Variants of an antibody Fv against ribosomal protein S7

Our target is 30S ribosomal protein S7: MNTVERLLNKLMRSEKWTGKKYSAYRVLREAFEIVAERTKQNPVQVLINAIENAAPREEVTRLKYGGIAVPKAVDVSPSRRVDVALRNIAIGATNASFKSKKPIANCLADEIMNAAKNDAASFAVNKKEEIERIAASAR

We start from this Fv: VH: QVQLQESGAGLVKPSETLSLTCGVAGGKIKFYHWSWIRQPPGKGLEWIGEINSGGGTDYNPSLKSRVTISVDTSKSQFSLKLSSVTAADTAVYYCARGYIDIDLADIMEYWGQGTLVTVSS VL: DIQMTQSPSILSASVGDRVTITCRASQSIGRDLAWYQQKPGKAPTLVIYDASTLGSGVPSRFSGTESGTEFTLTISSLQPDDFATYYCQQEYTDVLTFGQGTKLEIK

The two are predicted to dock like this:
Amino acid sequence: MNTVERLLNKLMRSEKWTGKKYSAYRVLREAFEIVAERTKQNPVQVLINAIENAAPREEVTRLKYGGIAVPKAVDVSPSRRVDVALRNIAIGATNASFKSKKPIANCLADEIMNAAKNDAASFAVNKKEEIERIAASAR
Amino acid sequence: QVQLQESGAGLVKPSETLSLTCGVAGGKIKFYHWSWIRQPPGKGLEWIGEINSGGGTDYNPSLKSRVTISVDTSKSQFSLKLSSVTAADTAVYYCARGYIDIDLADIMEYWGQGTLVTVSS
Amino acid sequence: DIQMTQSPSILSASVGDRVTITCRASQSIGRDLAWYQQKPGKAPTLVIYDASTLGSGVPSRFSGTESGTEFTLTISSLQPDDFATYYCQQEYTDVLTFGQGTKLEIK
Repeated sequence: MNTVERLLNKLMRSEKWTGKKYSAYRVLREAFEIVAERTKQNPVQVLINAIENAAPREEVTRLKYGGIAVPKAVDVSPSRRVDVALRNIAIGATNASFKSKKPIANCLADEIMNAAKNDAASFAVNKKEEIERIAASAR
Repeated sequence: QVQLQESGAGLVKPSETLSLTCGVAGGKIKFYHWSWIRQPPGKGLEWIGEINSGGGTDYNPSLKSRVTISVDTSKSQFSLKLSSVTAADTAVYYCARGYIDIDLADIMEYWGQGTLVTVSS
Repeated sequence: DIQMTQSPSILSASVGDRVTITCRASQSIGRDLAWYQQKPGKAPTLVIYDASTLGSGVPSRFSGTESGTEFTLTISSLQPDDFATYYCQQEYTDVLTFGQGTKLEIK
């Protein structure tokens, strides 16, 4: 499944998107048009860059030793790294549009562009840094 | 971890304005929406209102005429003002961070410890 | 406004019991319901959101179900840490409302 299809699947899982003001297909198309216009780059490549910056490499899990669960930092699999990045990009866009007049497609475009720059303005970059910071403390 | 802490005067005179600030540590105030909830002693929870980082608000209709919630992203703070208070406004006041998850559920995942505000002359 | 009515108001139970708390909405709210746990002197903590999804770090003995406008929180085997007051909360509208609470006490 390509990166664009995975992002679309995350947006389409939401009950609040189905039968609502926006469809996931329209939101994604509009966001890519905005990214292409503002960056003058291929929006799929911009999204790939965003994923690279938003994908956590380590996270905490609880491992059992003699029936006691102990928090431990573990590596994140390549497929899960992409899933977490895409999920957080979608969440960042959704929260930016919540109780706001800013259209969801603009919020998604901004999130993608900010994450592609590894910018602290990206929710997904902030969430990735939080996940890795917690993992580092669990070593 | 993200931590929230309410601060402000614990005693307010009737007819005056209750003013609280919620400080946010360990995370960004941008990206989320921020809520105030109160609980009178021995009673249940009452949602006061919420604000997103861009200034959009929704308030409990029973309080709307007296409530103002504001956000200051540069200070990682948001605040509550409740005007014309009476003894009925005595409660523990909580701040909370909310976000909309992938399932579009509105989640208040992190709460402050709460601060008691007493309205008494 | 959507009213959320919980029952029972107080529930006495023993460690190991299966307990059920209900919350009824005054209108259809889909699955837009959360459950919060509050211990004395502490802030509420999220237990369930979206009617049935466990919050982060919540033990699997907690579960949520829904049927029409009636929502149920179940604890399959009550532990000492579970004695608390439980609140349901709807987020279907822009105006959030809580149920009045159910106090779960040790028998």

The site on S7 combines helical surfaces, around Ile91 and Phe123, with loops bearing Lys16, Phe98 and Lys99. Binder residues are marked VH or VL and numbered sequentially along each chain; unmarked residues belong to S7. Every structure and every effect on binding here is computed by a model rather than measured.

1. We begin with VH phenylalanine 31 to serine, in CDR-H1, where the ring rests against Ala121, Ser122, Phe123 and Asn126. Predicted affinity decreases. The model cannot place this variant reliably, probably because a small hydroxyl side chain cannot cover that patch.

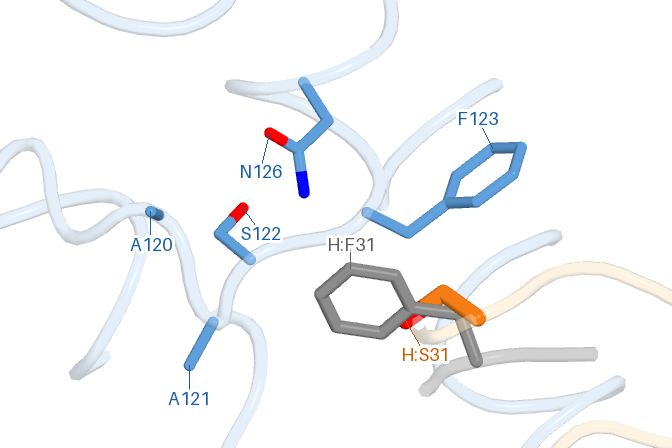
VH phenylalanine 31 to serine, with the old side chain gray, the new one orange, and target residues including Phe123 and Asn126 blue. These views use one predicted model apiece and draw its polar contacts as dashes; the discussion ignores those that don't recur across predictions.

2. Next is VH isoleucine 102 to asparagine, at a CDR-H3 position touching Lys10 and Ile91. Predicted binding is about the same, so isoleucine stays. Asparagine lies against Arg87 and Ile91, VL Glu91 gains a backbone hydrogen bond with Lys16, and VH Ile100 loses its packing against Asn95. These changes may cancel.

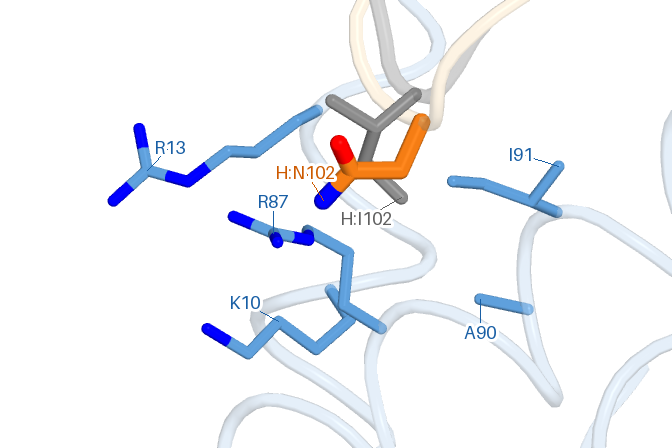
VH isoleucine 102 to asparagine, beside Lys10, Arg87 and Ile91.

3. VH alanine 105 to tryptophan enlarges a residue that only grazes Lys16. The predicted effect is neutral, and we keep alanine. The indole finds no lasting partner, and VH Leu104 loses its backbone hydrogen bond to Lys16, apparently at little cost.

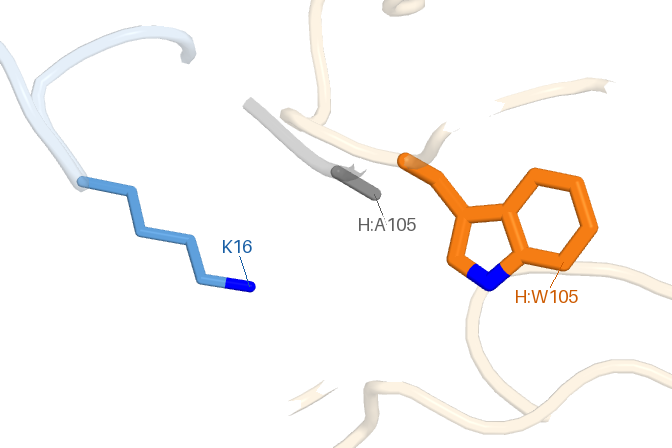
VH alanine 105 to tryptophan, beside Lys16.

4. Now we combine four VH swaps: phenylalanine 31 to glycine, tyrosine 32 to methionine, leucine 104 to tyrosine and alanine 105 to glutamate. Both original aromatics touch Phe123, the leucine meets Ser14, Lys16 and Trp17, and the alanine brushes Lys16. This variant is predicted to bind worse. Its placement is uncertain; losing VH Phe31 plausibly contributes, given variant 1, but we cannot apportion blame.

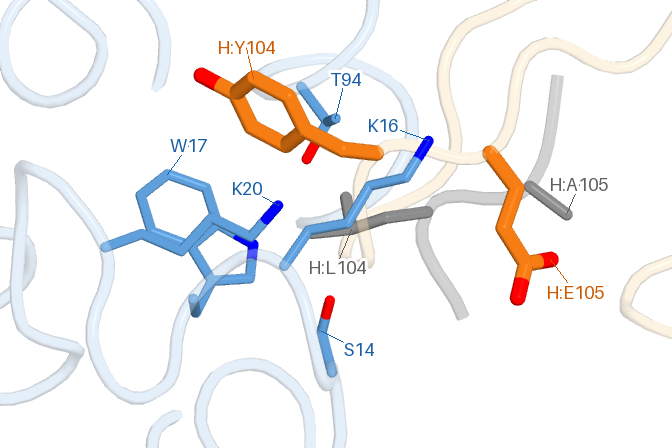
VH leucine 104 to tyrosine and alanine 105 to glutamate, overlaid on the earlier pose near Ser14, Lys16 and Trp17.

5. VH tyrosine 99 to serine replaces a CDR-H3 ring that leans on Ile91. The swap is computed to be unfavorable. No dependable pose emerges, and serine is presumably too short to cover that hydrophobic side chain.

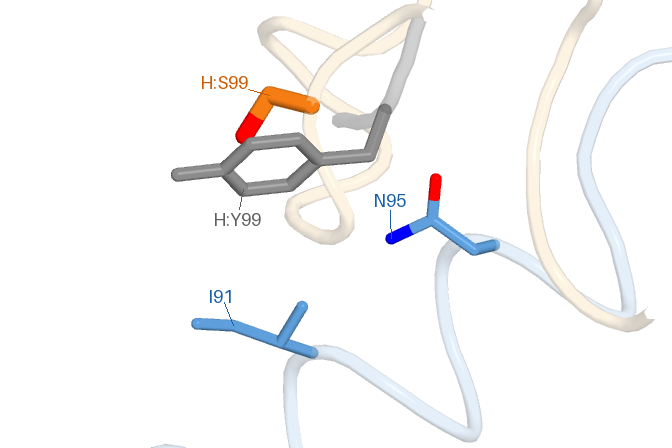
VH tyrosine 99 to serine, overlaid on the earlier pose near Ile91 and Asn95.

6. What about VH tyrosine 99 to threonine, at the same contact with Ile91? Predicted affinity decreases here too. The complex is again poorly defined, suggesting that an extra methyl group is no substitute for a ring.

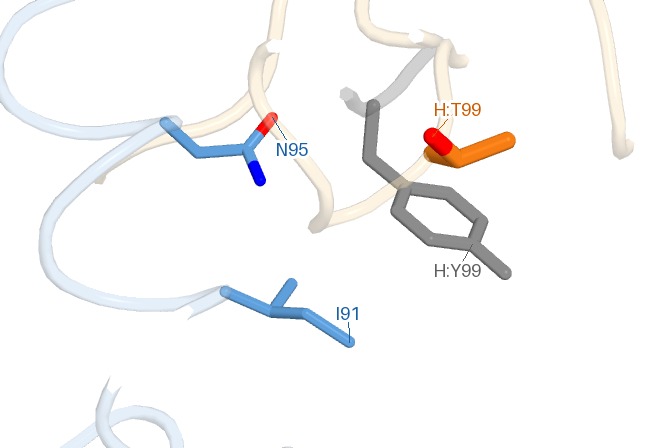
VH tyrosine 99 to threonine, overlaid on the earlier pose near Ile91 and Asn95.

7. VH aspartate 101 to isoleucine puts a hydrophobic group where the acid skims Ile91. Predicted affinity holds level, and aspartate stays. Isoleucine hardly reaches Ile91 either, so it probably buries little extra surface.

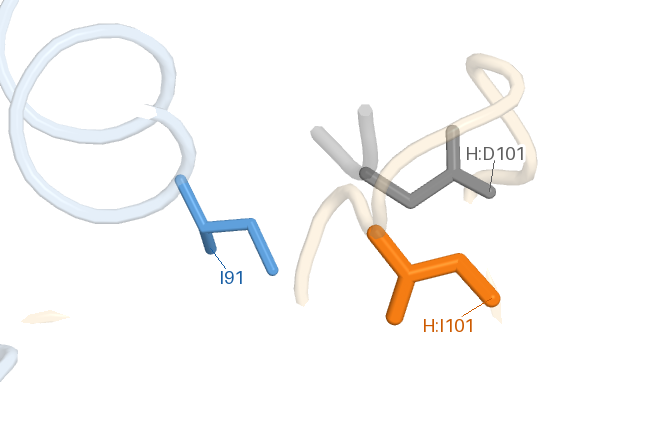
VH aspartate 101 to isoleucine, beside Ile91.

8. With VH phenylalanine 31 to aspartate, we revisit the ring covering Ala121, Ser122, Phe123 and Asn126. The predicted effect is negative. There is no trustworthy pose to inspect, but aspartate, like serine, likely lacks the broad nonpolar face this patch suits.

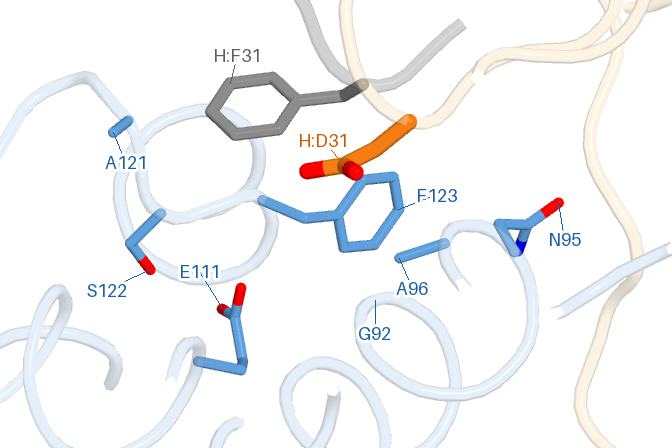
VH phenylalanine 31 to aspartate, with Asn95, Ala121, Ser122 and Phe123.

9. VH lysine 28 to alanine shortens a CDR-H1 side chain lying against Asn126. Predicted affinity increases, making this the best design so far. Alanine scarcely touches Asn126, but VH Val2 now meets Glu130, the VH Gly26 backbone hydrogen-bonds to Arg133, and VH Asp101 forms a salt bridge with Arg87. VH Leu104 loses its backbone bond to Lys16. Removing a positive charge near the helix carrying Lys127 and Arg133 may let the Fv settle more comfortably.

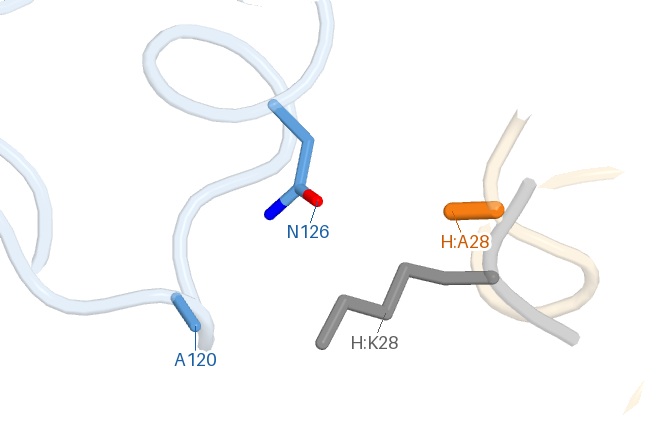
VH lysine 28 to alanine, near Ala120 and Asn126.

10. Carrying VH Ala28 forward, we try VH tryptophan 34 to aspartate, VH tyrosine 99 to asparagine, VH isoleucine 100 to aspartate and VL valine 95 to proline. The tyrosine touches Ile91 and the isoleucine Thr94, Asn95 and Phe98; the others have no stable target contact. Predicted affinity decreases sharply. The model finds no convincing arrangement. Lost hydrophobic packing could be responsible, as could a charge replacing a tryptophan that normally supports the VH fold.

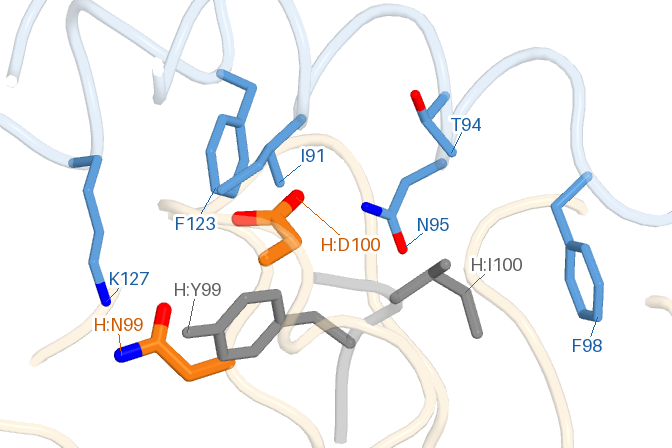
VH isoleucine 100 to aspartate and tyrosine 99 to asparagine, overlaid on the earlier pose near Ile91, Thr94, Asn95 and Phe98.

11. Four VH swaps fall within CDR-H3: tyrosine 99 to aspartate, aspartate 101 to lysine, aspartate 103 to glycine and tyrosine 110 to asparagine. In order, the originals cover Ile91, pair with Arg87, graze Arg13, and brush Glu130 and Ile134. The variant is predicted to bind far worse. Its pose is unreliable, though losing the ring on Ile91 and setting lysine opposite Arg87 are both plausible causes.

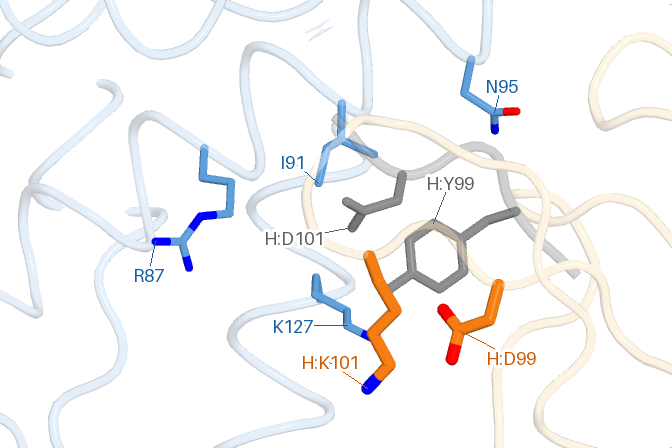
VH tyrosine 99 to aspartate and aspartate 101 to lysine, with Arg87 and Ile91.

12. VH leucine 104 to glycine removes the side chain resting on Ser14, Lys16 and Trp17. The swap is computed to be favorable, and we carry it forward. Glycine regains the backbone hydrogen bond to Lys16, and VH His33 settles against Phe98. Since losing that bond matters little in variant 3, reduced crowding or greater loop freedom may be the better explanation.

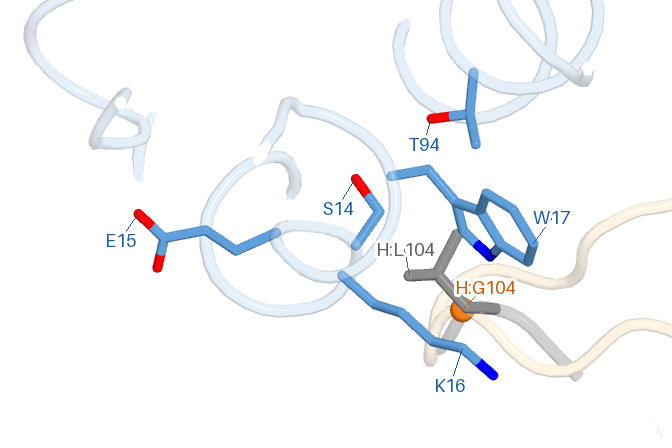
VH leucine 104 to glycine, beside Ser14, Lys16 and Trp17.

13. Next come VH asparagine 52 to alanine, serine 53 to proline and glycine 54 to serine in CDR-H2, with VH aspartate 106 to lysine. The asparagine lightly touches Phe98 and Lys99, the serine Asn95 and the aspartate Phe98, while the glycine has no steady partner. Predicted affinity increases greatly, and all four join the best design so far. VH Ala52 and VH Lys106 press against Phe98, and VH Pro53 against Asn95. VH Ser54 hydrogen-bonds to the backbone of Phe98 and Lys99 and touches Ser100. Elsewhere, VH His33 hydrogen-bonds to Asn95 and VH Glu109 pairs with Lys127, while Lys99 loses its salt bridge to VH Glu50 and some other packing loosens. A closer fit around Phe98 probably helps, but no single swap can take the credit.

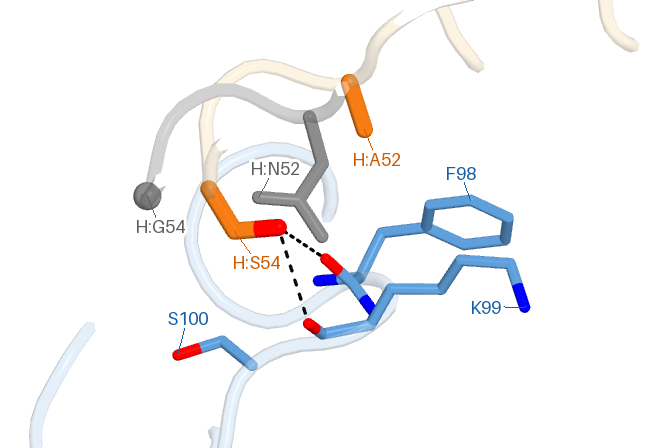
VH glycine 54 to serine and asparagine 52 to alanine, beside Phe98, Lys99 and Ser100.

14. VH aspartate 101 to glutamate lengthens the acid paired with Arg87. Predicted binding hardly moves, so we retain aspartate. Glutamate merely brushes Arg87 and Ile91, while VH Ile100 recovers its packing against Asn95, perhaps offsetting the lost salt bridge.

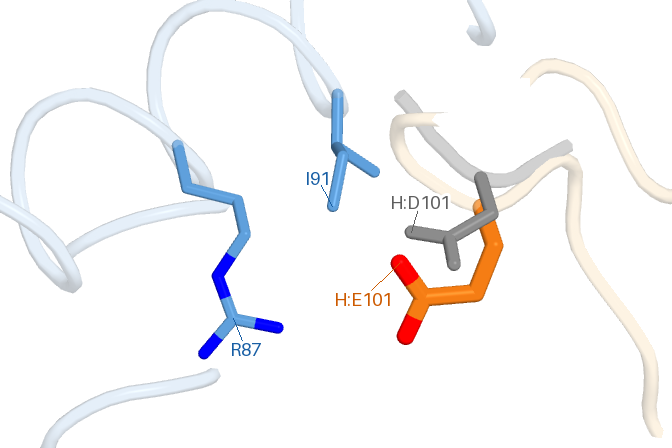
VH aspartate 101 to glutamate, near Arg87 and Ile91.

15. VH isoleucine 102 to aspartate changes a residue now nestled against Lys10, Arg87 and Ile91. The computed effect is neutral, and isoleucine remains. Aspartate forms salt bridges with Lys10 and Arg87 and still touches Ile91. The cost of stripping water from these charges may consume the gain.

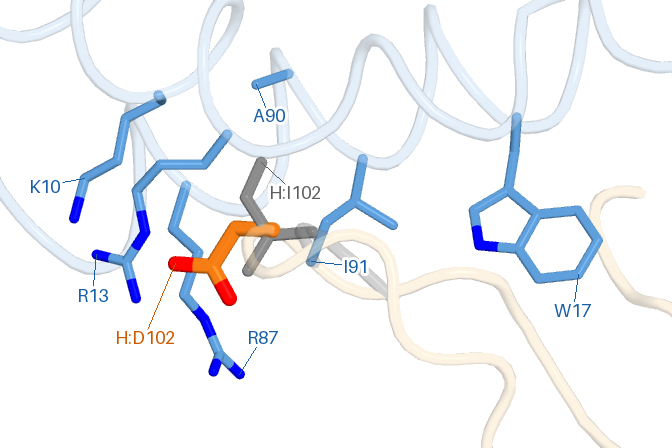
VH isoleucine 102 to aspartate, among Lys10, Arg87 and Ile91.

16. VL glutamate 91 to threonine replaces a CDR-L3 acid that pairs with Lys16. Predicted affinity is essentially unchanged, and glutamate stays. Threonine makes only glancing contact with Lys16 and Trp17. VL Asp32 also pairs with Lys16 in the best design so far, which may make the glutamate dispensable.

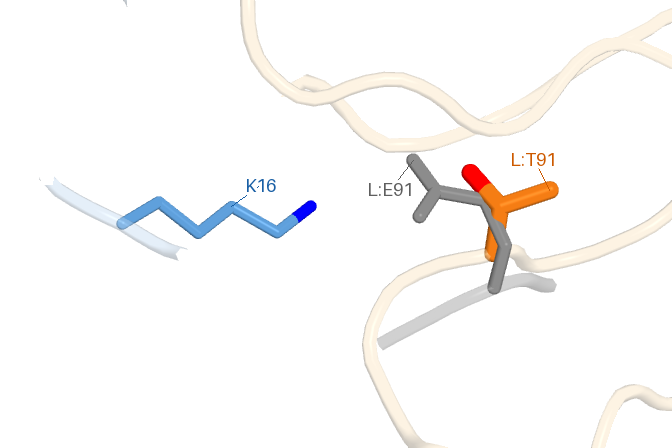
VL glutamate 91 to threonine, beside Lys16.

The best design overall is variant 13, carrying Ala28, Ala52, Pro53, Ser54, Gly104 and Lys106 in VH. It is predicted to bind far better than the start: VH: QVQLQESGAGLVKPSETLSLTCGVAGGAIKFYHWSWIRQPPGKGLEWIGEIAPSGGTDYNPSLKSRVTISVDTSKSQFSLKLSSVTAADTAVYYCARGYIDIDGAKIMEYWGQGTLVTVSS VL: DIQMTQSPSILSASVGDRVTITCRASQSIGRDLAWYQQKPGKAPTLVIYDASTLGSGVPSRFSGTESGTEFTLTISSLQPDDFATYYCQQEYTDVLTFGQGTKLEIK

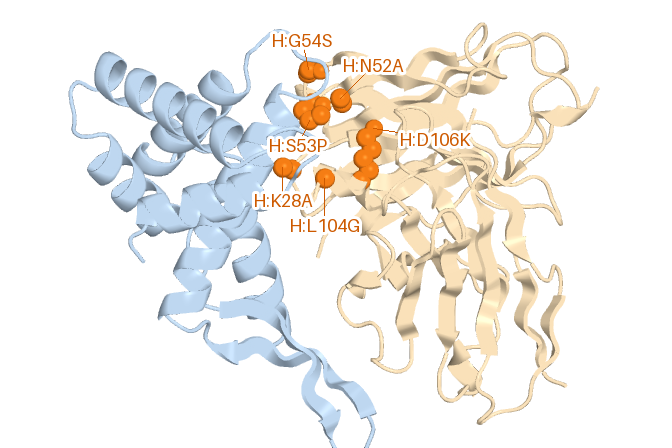
The final complex, with S7 pale blue, the Fv pale orange, and side chains that differ from the start as orange spheres.

So what does S7 want from a binder? The predictions favor aromatic rings at VH 31, against the Phe123 patch, and VH 99, against Ile91. A hydrophobic VH Ile100 beside Thr94 and Phe98 also looks useful, although it is never changed alone. They favor small residues at VH 28 and VH 104 and, as a set, VH Ala52, Pro53, Ser54 and Lys106, which supply packing and hydrogen bonds around Asn95 and Phe98.

Binder acids complement Lys16, Arg87, Lys99 and Lys127, yet making or breaking salt bridges through single swaps at VH 101, VH 102 or VL 91 barely shifts predicted affinity. Extra bulk at VH 105 brings no predicted gain either. What the predictions advise avoiding is lysine at VH 28, leucine at VH 104, and small polar or acidic side chains in place of the rings at VH 31 and VH 99.